The target was a DUF4288 domain-containing protein from an unclassified Xanthomonas, possibly a single domain of it: MPAYLYTVWFRDNAVDQCEQDHEWPACIEIVAPHAELAAAWGTALASDYARRHVGLTRLGQSIEALAAGPSGKLPLVQYGAPATDAEIGW

The starting binder was a nanobody, numbered sequentially rather than by an antibody scheme: EVQLVESGGGLVQAGGSLRLSCVASGITVDDDITAWYRQPPGNERDWVATIFGDRTADADSVKGRFTVSRDNAKNTLYLQMNSLEPEDTATYYCWDISLNIWGQGTLVTVSS

Here is the predicted structure of the unmutated complex.
Amino acid sequence: MPAYLYTVWFRDNAVDQCEQDHEWPACIEIVAPHAELAAAWGTALASDYARRHVGLTRLGQSIEALAAGPSGKLPLVQYGAPATDAEIGW
Amino acid sequence: EVQLVESGGGLVQAGGSLRLSCVASGITVDDDITAWYRQPPGNERDWVATIFGDRTADADSVKGRFTVSRDNAKNTLYLQMNSLEPEDTATYYCWDISLNIWGQGTLVTVSS
């Protein structure tokens, strides 16, 4: 089954606004039948994460096919299978 | 108080069908990620199926046999189980991932 790299950018609006916005990419690898489903699951996980963290805004996301399969260096989840924050790593 | 209550379990012969219900109170389930899990006797809980938005996903072990659905008017999630096998014997739980809330479970026994 194909693997994809899902990346979402977050901004924490509770951090010192006078200096800079704190923005970072959150990454996870998703096994899914195709890119659209991988992106949908990533979006669901990211939306749920942002809902639980006050002041966090999603800026954008991307999905990339992993031609060589899972990297072994990032958390790996399956489409639709629930994962904890510890398993996601964000 | 937020609760998830499963019902619909029972004894059924192999090849039979059963529909489980998960009624939510204190929350609206239409936007949540909600999943069905099962715990076979003496084993850990295993993922069965998830509904999120208008999409569903299911584990390979139940693919083609189980269907998850939602009735938003009743704030209820369903698991339609067809072509039941003895290996499907388990306590079935629904889970709201965002709130980390589990129901009490409903027992399904599939006899050969």

The site combined a helical face of the target, from E36 to R52, with the stretch from Q78 to I88. At the start, the binder's I33, T50 and F52 gathered around target W41, while binder Y37, W47, W95 and I97 lay against target P82. At the edges, binder D32 formed a salt bridge with target R51, and binder R55 with target E36. All structures and outcomes here came from a predictive model, and none was confirmed by experiment.

The first design combined R55->K, I97->R and L99->G, and the model judged it more likely to bind than the start. In CDR3, I97 had rested on target P82, whereas R97 formed salt bridges with target D48 and D85 and a hydrogen bond to the A83 backbone. These plausibly outweighed the nearby positive charge of target R52. In CDR2, K55 gave up the E36 salt bridge and lay against target L37 and A40. Position 99 had no lasting contact in either form. No change could be credited alone, and all three were carried into the running best.

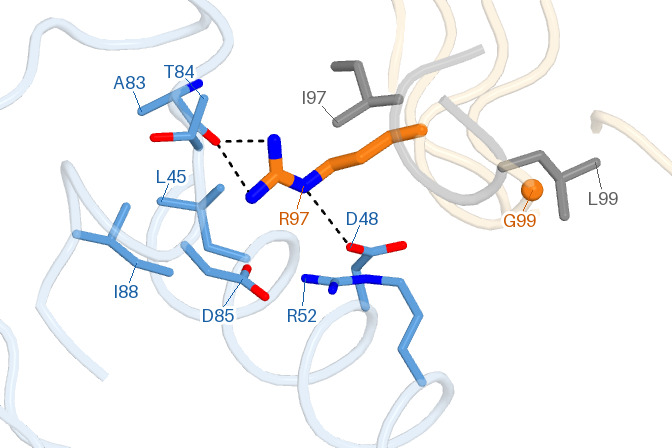
I97->R and L99->G near target D48, R52, A83 and D85, with old side chains gray, new ones orange and target residues blue. The close-ups each come from a single predicted structure, whose polar contacts are dashed; the text goes by what most predictions agree on, which may be fewer bonds.

With D31->V and F52->L, the design was far less likely to bind, by the model, and had no reliable placement on the target. In CDR1, D31 had only grazed target R51, but F52 in CDR2 had nestled among target A40, W41, A44 and Y79. Losing that broad ring seemed the likelier cause.

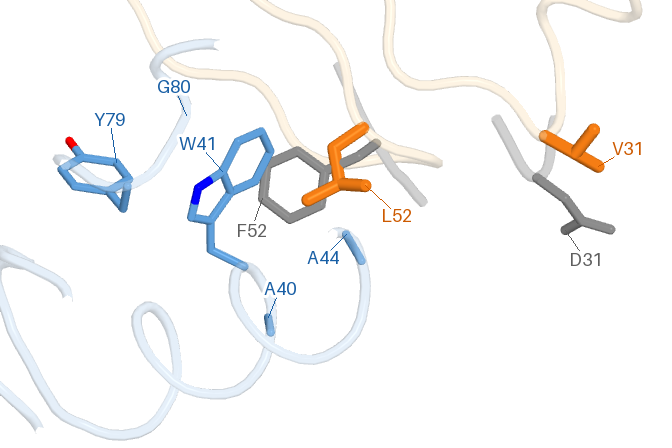
F52->L and D31->V near target A40, W41, A44 and Y79.

Pairing I33->T with F52->N made predicted binding much less likely than for the running best, and left the pose uncertain. I33, in CDR1, had covered target W41, A44 and L45, right beside F52. Both replacements were smaller and polar, probably a poor match for this nonpolar patch.

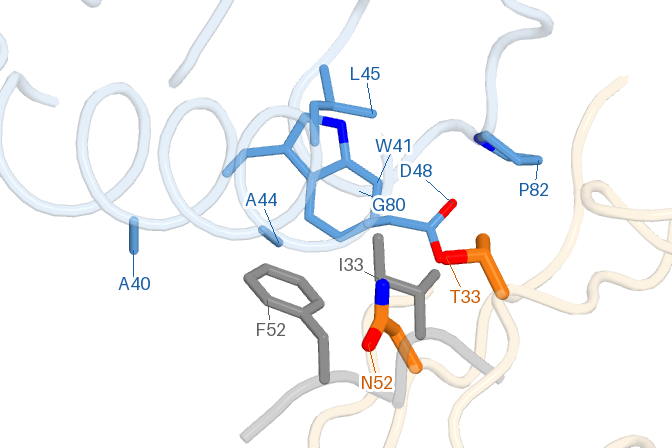
F52->N and I33->T near target W41, A44 and L45.

K55->V and S98->E gave a design the model found far less likely to bind, with no dependable pose. Valine lacked the reach of the lysine that had lain on target L37 and A40. S98 had brushed target D48, R51 and R52, where glutamate could meet either charge, so its role was unclear.

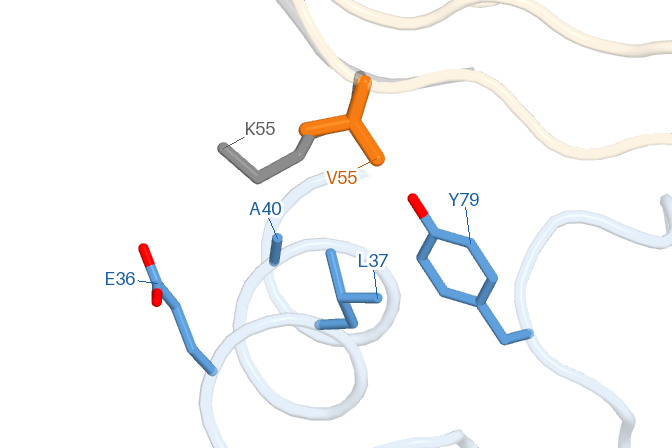
K55->V, overlaid on the earlier pose, near target E36, L37 and A40.

A design carrying I33->T, A57->L and S98->R came out much less likely to bind, and the model could not place it with confidence. Threonine again shrank the nonpolar side chain facing target W41. Leucine added bulk where A57 had met target Y79 and G80, and arginine added charge near target R51 and R52. Any of these could have contributed.

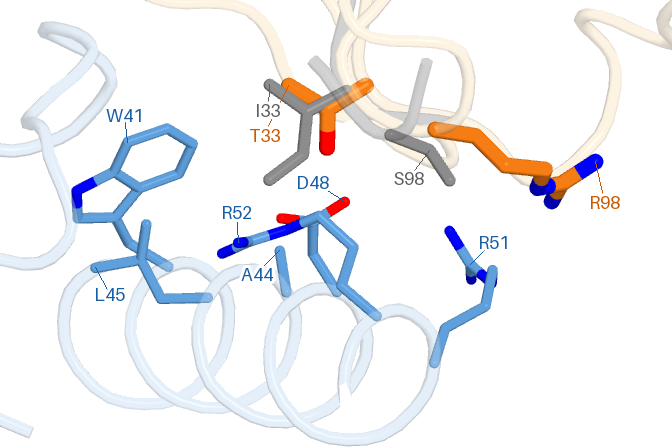
I33->T and S98->R, overlaid on the earlier pose, near target W41, D48, R51 and R52.

D32->P with T56->P left the design about as likely to bind, by the model, and the running best stayed in place. The salt bridge from D32 to target R51 vanished, though binder V29 now leaned on R51. P56 kept the backbone hydrogen bond to target Y79, as proline can through its carbonyl. Neither original side chain appeared essential.

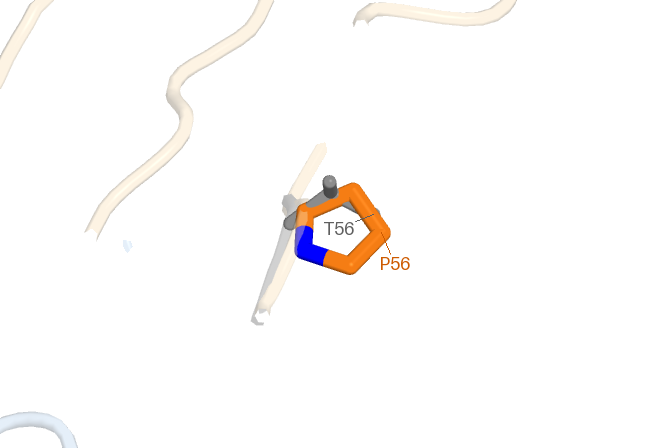
T56->P, with no target residue close enough to be drawn.

After K55->L and A57->F, the model rated the design far less likely to bind. L55 left target L37 and only skimmed A40. F57 reached target A40 and W41, while binder F52 lost both of them and Y79. The new ring appeared to displace the old one from its seat.

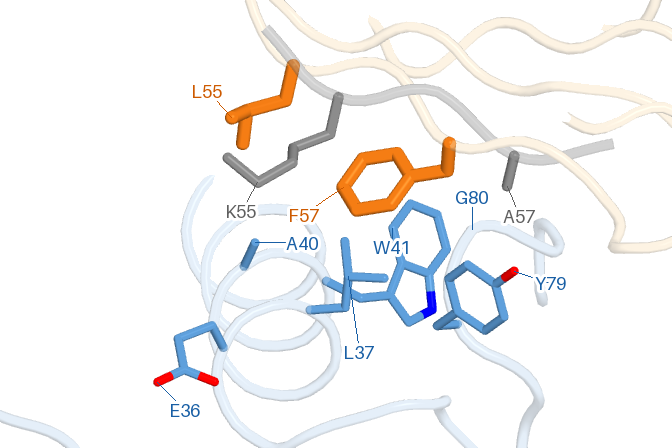
A57->F and K55->L near target L37, A40, W41 and Y79.

T50->P, T56->L and R97->N together made binding far less likely in the prediction, and no credible pose emerged. T50, in CDR2, had touched target W41 and hydrogen-bonded to the G80 backbone, and proline had no donor to offer. Neutral asparagine could not replace the salt bridges to target D48 and D85. The effect of L56 on the backbone link to target Y79 was unknown.

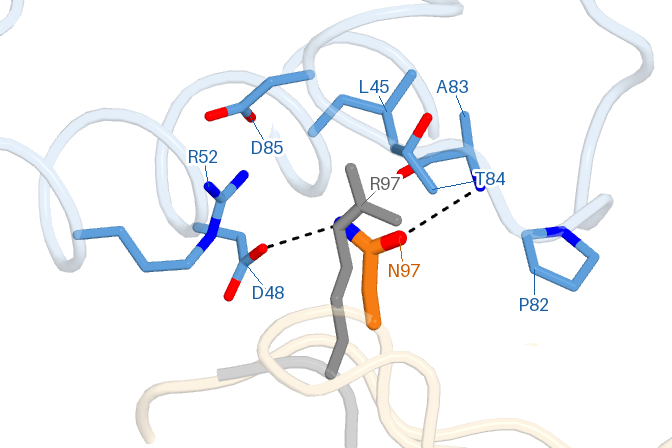
R97->N near target D48, R52, A83 and D85.

The design with F52->W and R97->F was much less likely to bind, according to the model. W52 stayed against target W41 and A44, reached L37 and G80 and hydrogen-bonded to the A40 backbone, but left Y79, as did binder T56. F97 lay on target L45, D48 and P82 without any salt bridge. Added ring surface apparently did not make up for the lost charge pairing or the shifted fit.

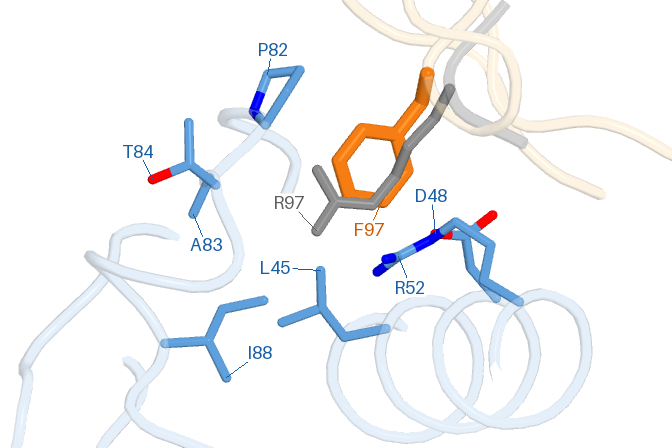
R97->F near target L45, D48 and P82.

Combining D31->H, F52->I and R97->S left the design far less likely to bind and its modelled position unreliable. Branched isoleucine replaced the flat ring beside target W41, and serine was too short and uncharged to bridge target D48 and D85. These probably mattered more than the light touch of D31 on target R51.

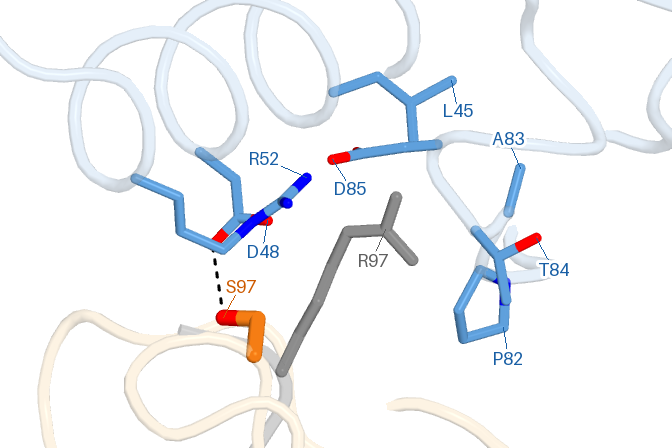
R97->S near target D48, A83 and D85.

For F52->R with R97->F, the model found binding much less likely and settled on no trustworthy pose. The exchange put a charge where a ring had met target A40, W41 and A44, and a ring where a charge had met D48 and D85. Each seemed mismatched to its patch.

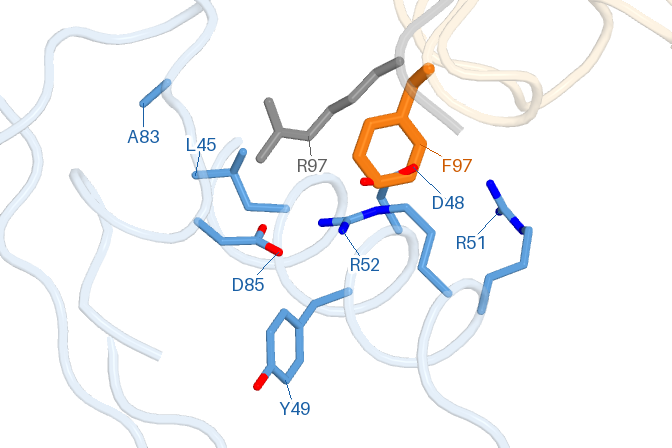
R97->F, overlaid on the earlier pose, near target L45, D48, R52 and D85.

F52->M and R97->Y produced a design far less likely to bind, by the model, with an uncertain placement. Methionine kept the nonpolar character facing target W41 but lost the rigid, flat shape. Tyrosine could hydrogen-bond, but offered target D48 and D85 no positive charge.

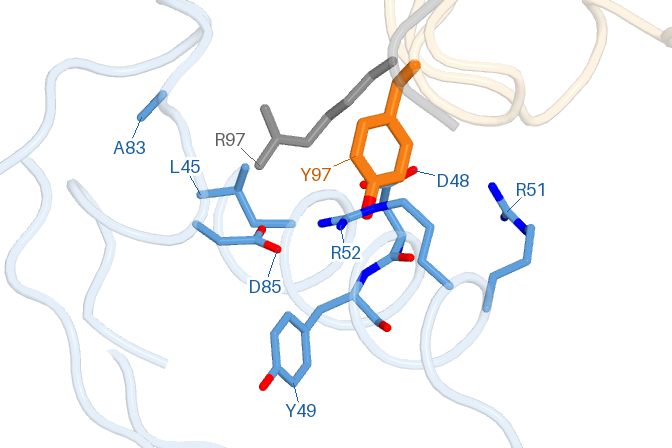
R97->Y, overlaid on the earlier pose, near target D48, R52 and D85.

With D31->R, T50->Q and F52->H, predicted binding became much less likely, and the pose was unresolved. Glutamine may have been too long for the place T50 held between target W41 and G80. Histidine offered a smaller, more polar ring than F52, and R31 risked repulsion from target R51.

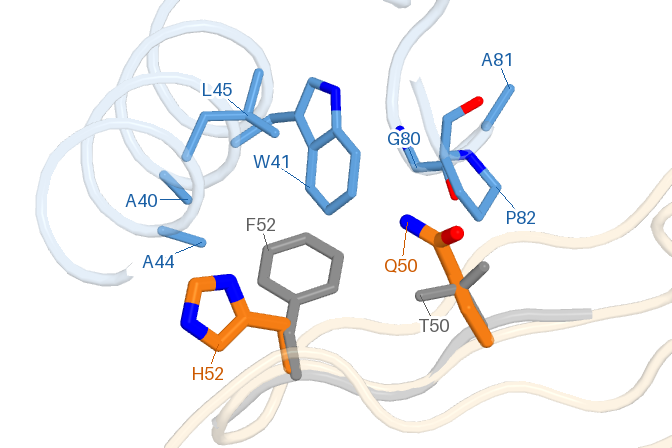
T50->Q and F52->H, overlaid on the earlier pose, near target A40, W41, A44 and G80.

I33->L with W95->L made the design less likely to bind in the model, though not drastically. L33 kept target W41 and A44 but traded L45 for D48. In CDR3, L95 no longer reached target P82, and elsewhere binder T56 lost its hydrogen bond to target Y79. Keeping a nonpolar side chain at 33 may have limited the loss.

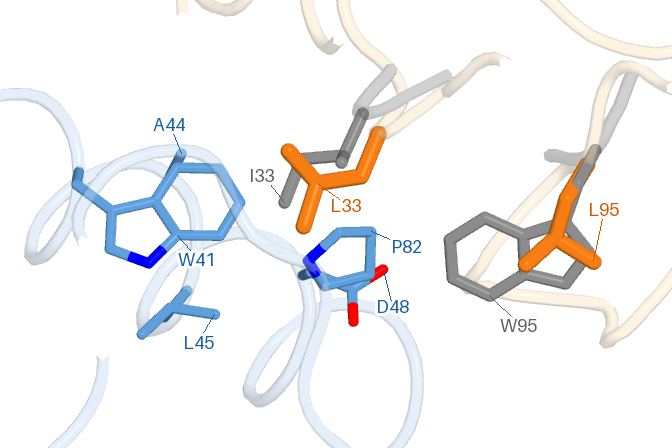
I33->L and W95->L near target W41, A44, L45 and P82.

The model put the design with T50->A and R97->T far lower in likelihood of binding, and could not position it reliably. Alanine lacked the hydroxyl that could bond to the target's G80 backbone, and threonine lacked the charge for target D48 and D85. Either loss might have been responsible.

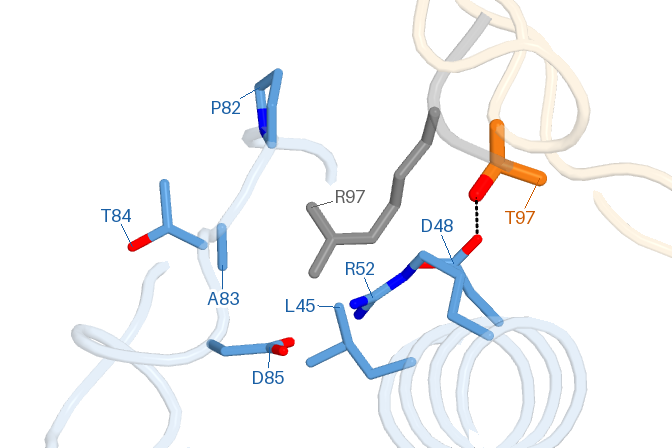
R97->T near target D48, A83 and D85.

T50->V and T56->S yielded a design much less likely to bind, by the model. Neither new residue held a steady contact, so the hydrogen bonds to target G80 and Y79 were gone, and binder A57 also left G80. Valine resembles threonine in shape, and proline had been tolerated at 56, which pointed to the T50 hydroxyl without proving it.

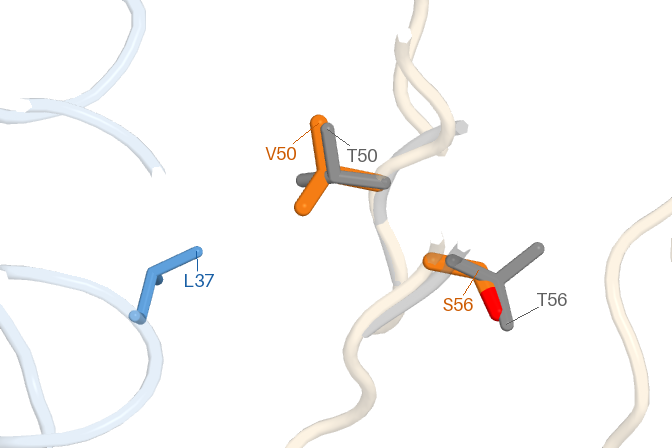
T50->V and T56->S, with the old binder overlaid on the new pose, near target L37.

When I33->E was joined with R97->K, the design was predicted to be far less likely to bind and lacked a convincing pose. Glutamate brought a charge to the nonpolar patch of target W41, A44 and L45, close to acidic D48. Lysine kept the positive charge at 97 with fewer hydrogen-bond donors, but whether it could serve alone remained open.

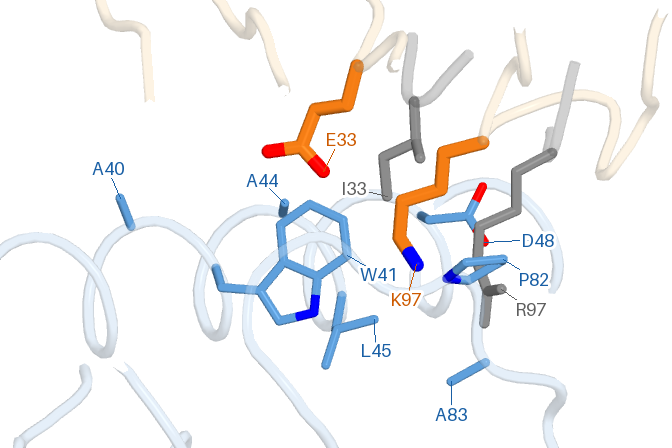
R97->K and I33->E near target W41, A44, L45 and D48.

K55->Y and A57->K made the design more likely to bind, by the model. Y55 kept target L37 and A40 and added a hydrogen bond to E36, a task suited to a ring tipped with a hydroxyl. K57 retained target Y79 and G80 and extended to Q78. Its flexible chain seemed to leave room for binder F52, which gained target L37 and G80. The design tolerated losing the T56 hydrogen bond to target Y79 and the contact of binder Y37 with target P82. Both changes were carried forward, with their separate shares unknown.

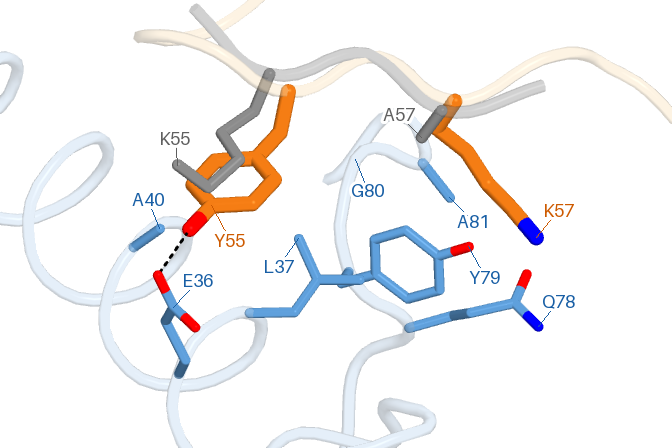
K55->Y and A57->K near target E36, L37, A40, Q78 and Y79.

That design was the best overall, carrying R55->Y, A57->K, I97->R and L99->G relative to the start. It had a confidently predicted interface and was far more likely to bind than the start, by the model: EVQLVESGGGLVQAGGSLRLSCVASGITVDDDITAWYRQPPGNERDWVATIFGDYTKDADSVKGRFTVSRDNAKNTLYLQMNSLEPEDTATYYCWDRSGNIWGQGTLVTVSS

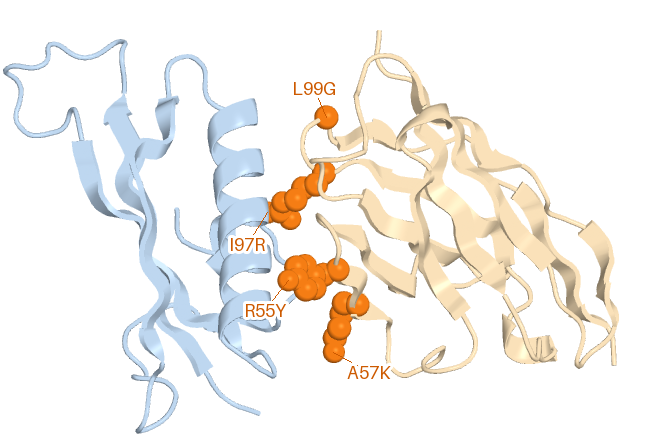
The final complex, with the target pale blue, the binder pale orange and side chains that differ from the start as orange spheres.

The predictions favored a nonpolar center with well-matched polar edges, although changes always came in groups and no position was tested alone. On the binder, they favored phenylalanine at 52 and isoleucine at 33 over target W41 and A44, threonine at 50 bonding to the target's G80 backbone, and arginine at 97 spanning target D48 and D85. Tyrosine at 55 suited target E36, L37 and A40, flexible lysine at 57 suited Q78 to G80, and the binder's framework W47 covered target A81 and P82. Binder positions 32 and 56 looked more forgiving. By the model, the things to avoid were replacing F52 or R97, putting polar side chains at 33, removing the hydroxyl at 50, shortening 55, and crowding F52 with a bulky hydrophobic residue at 57.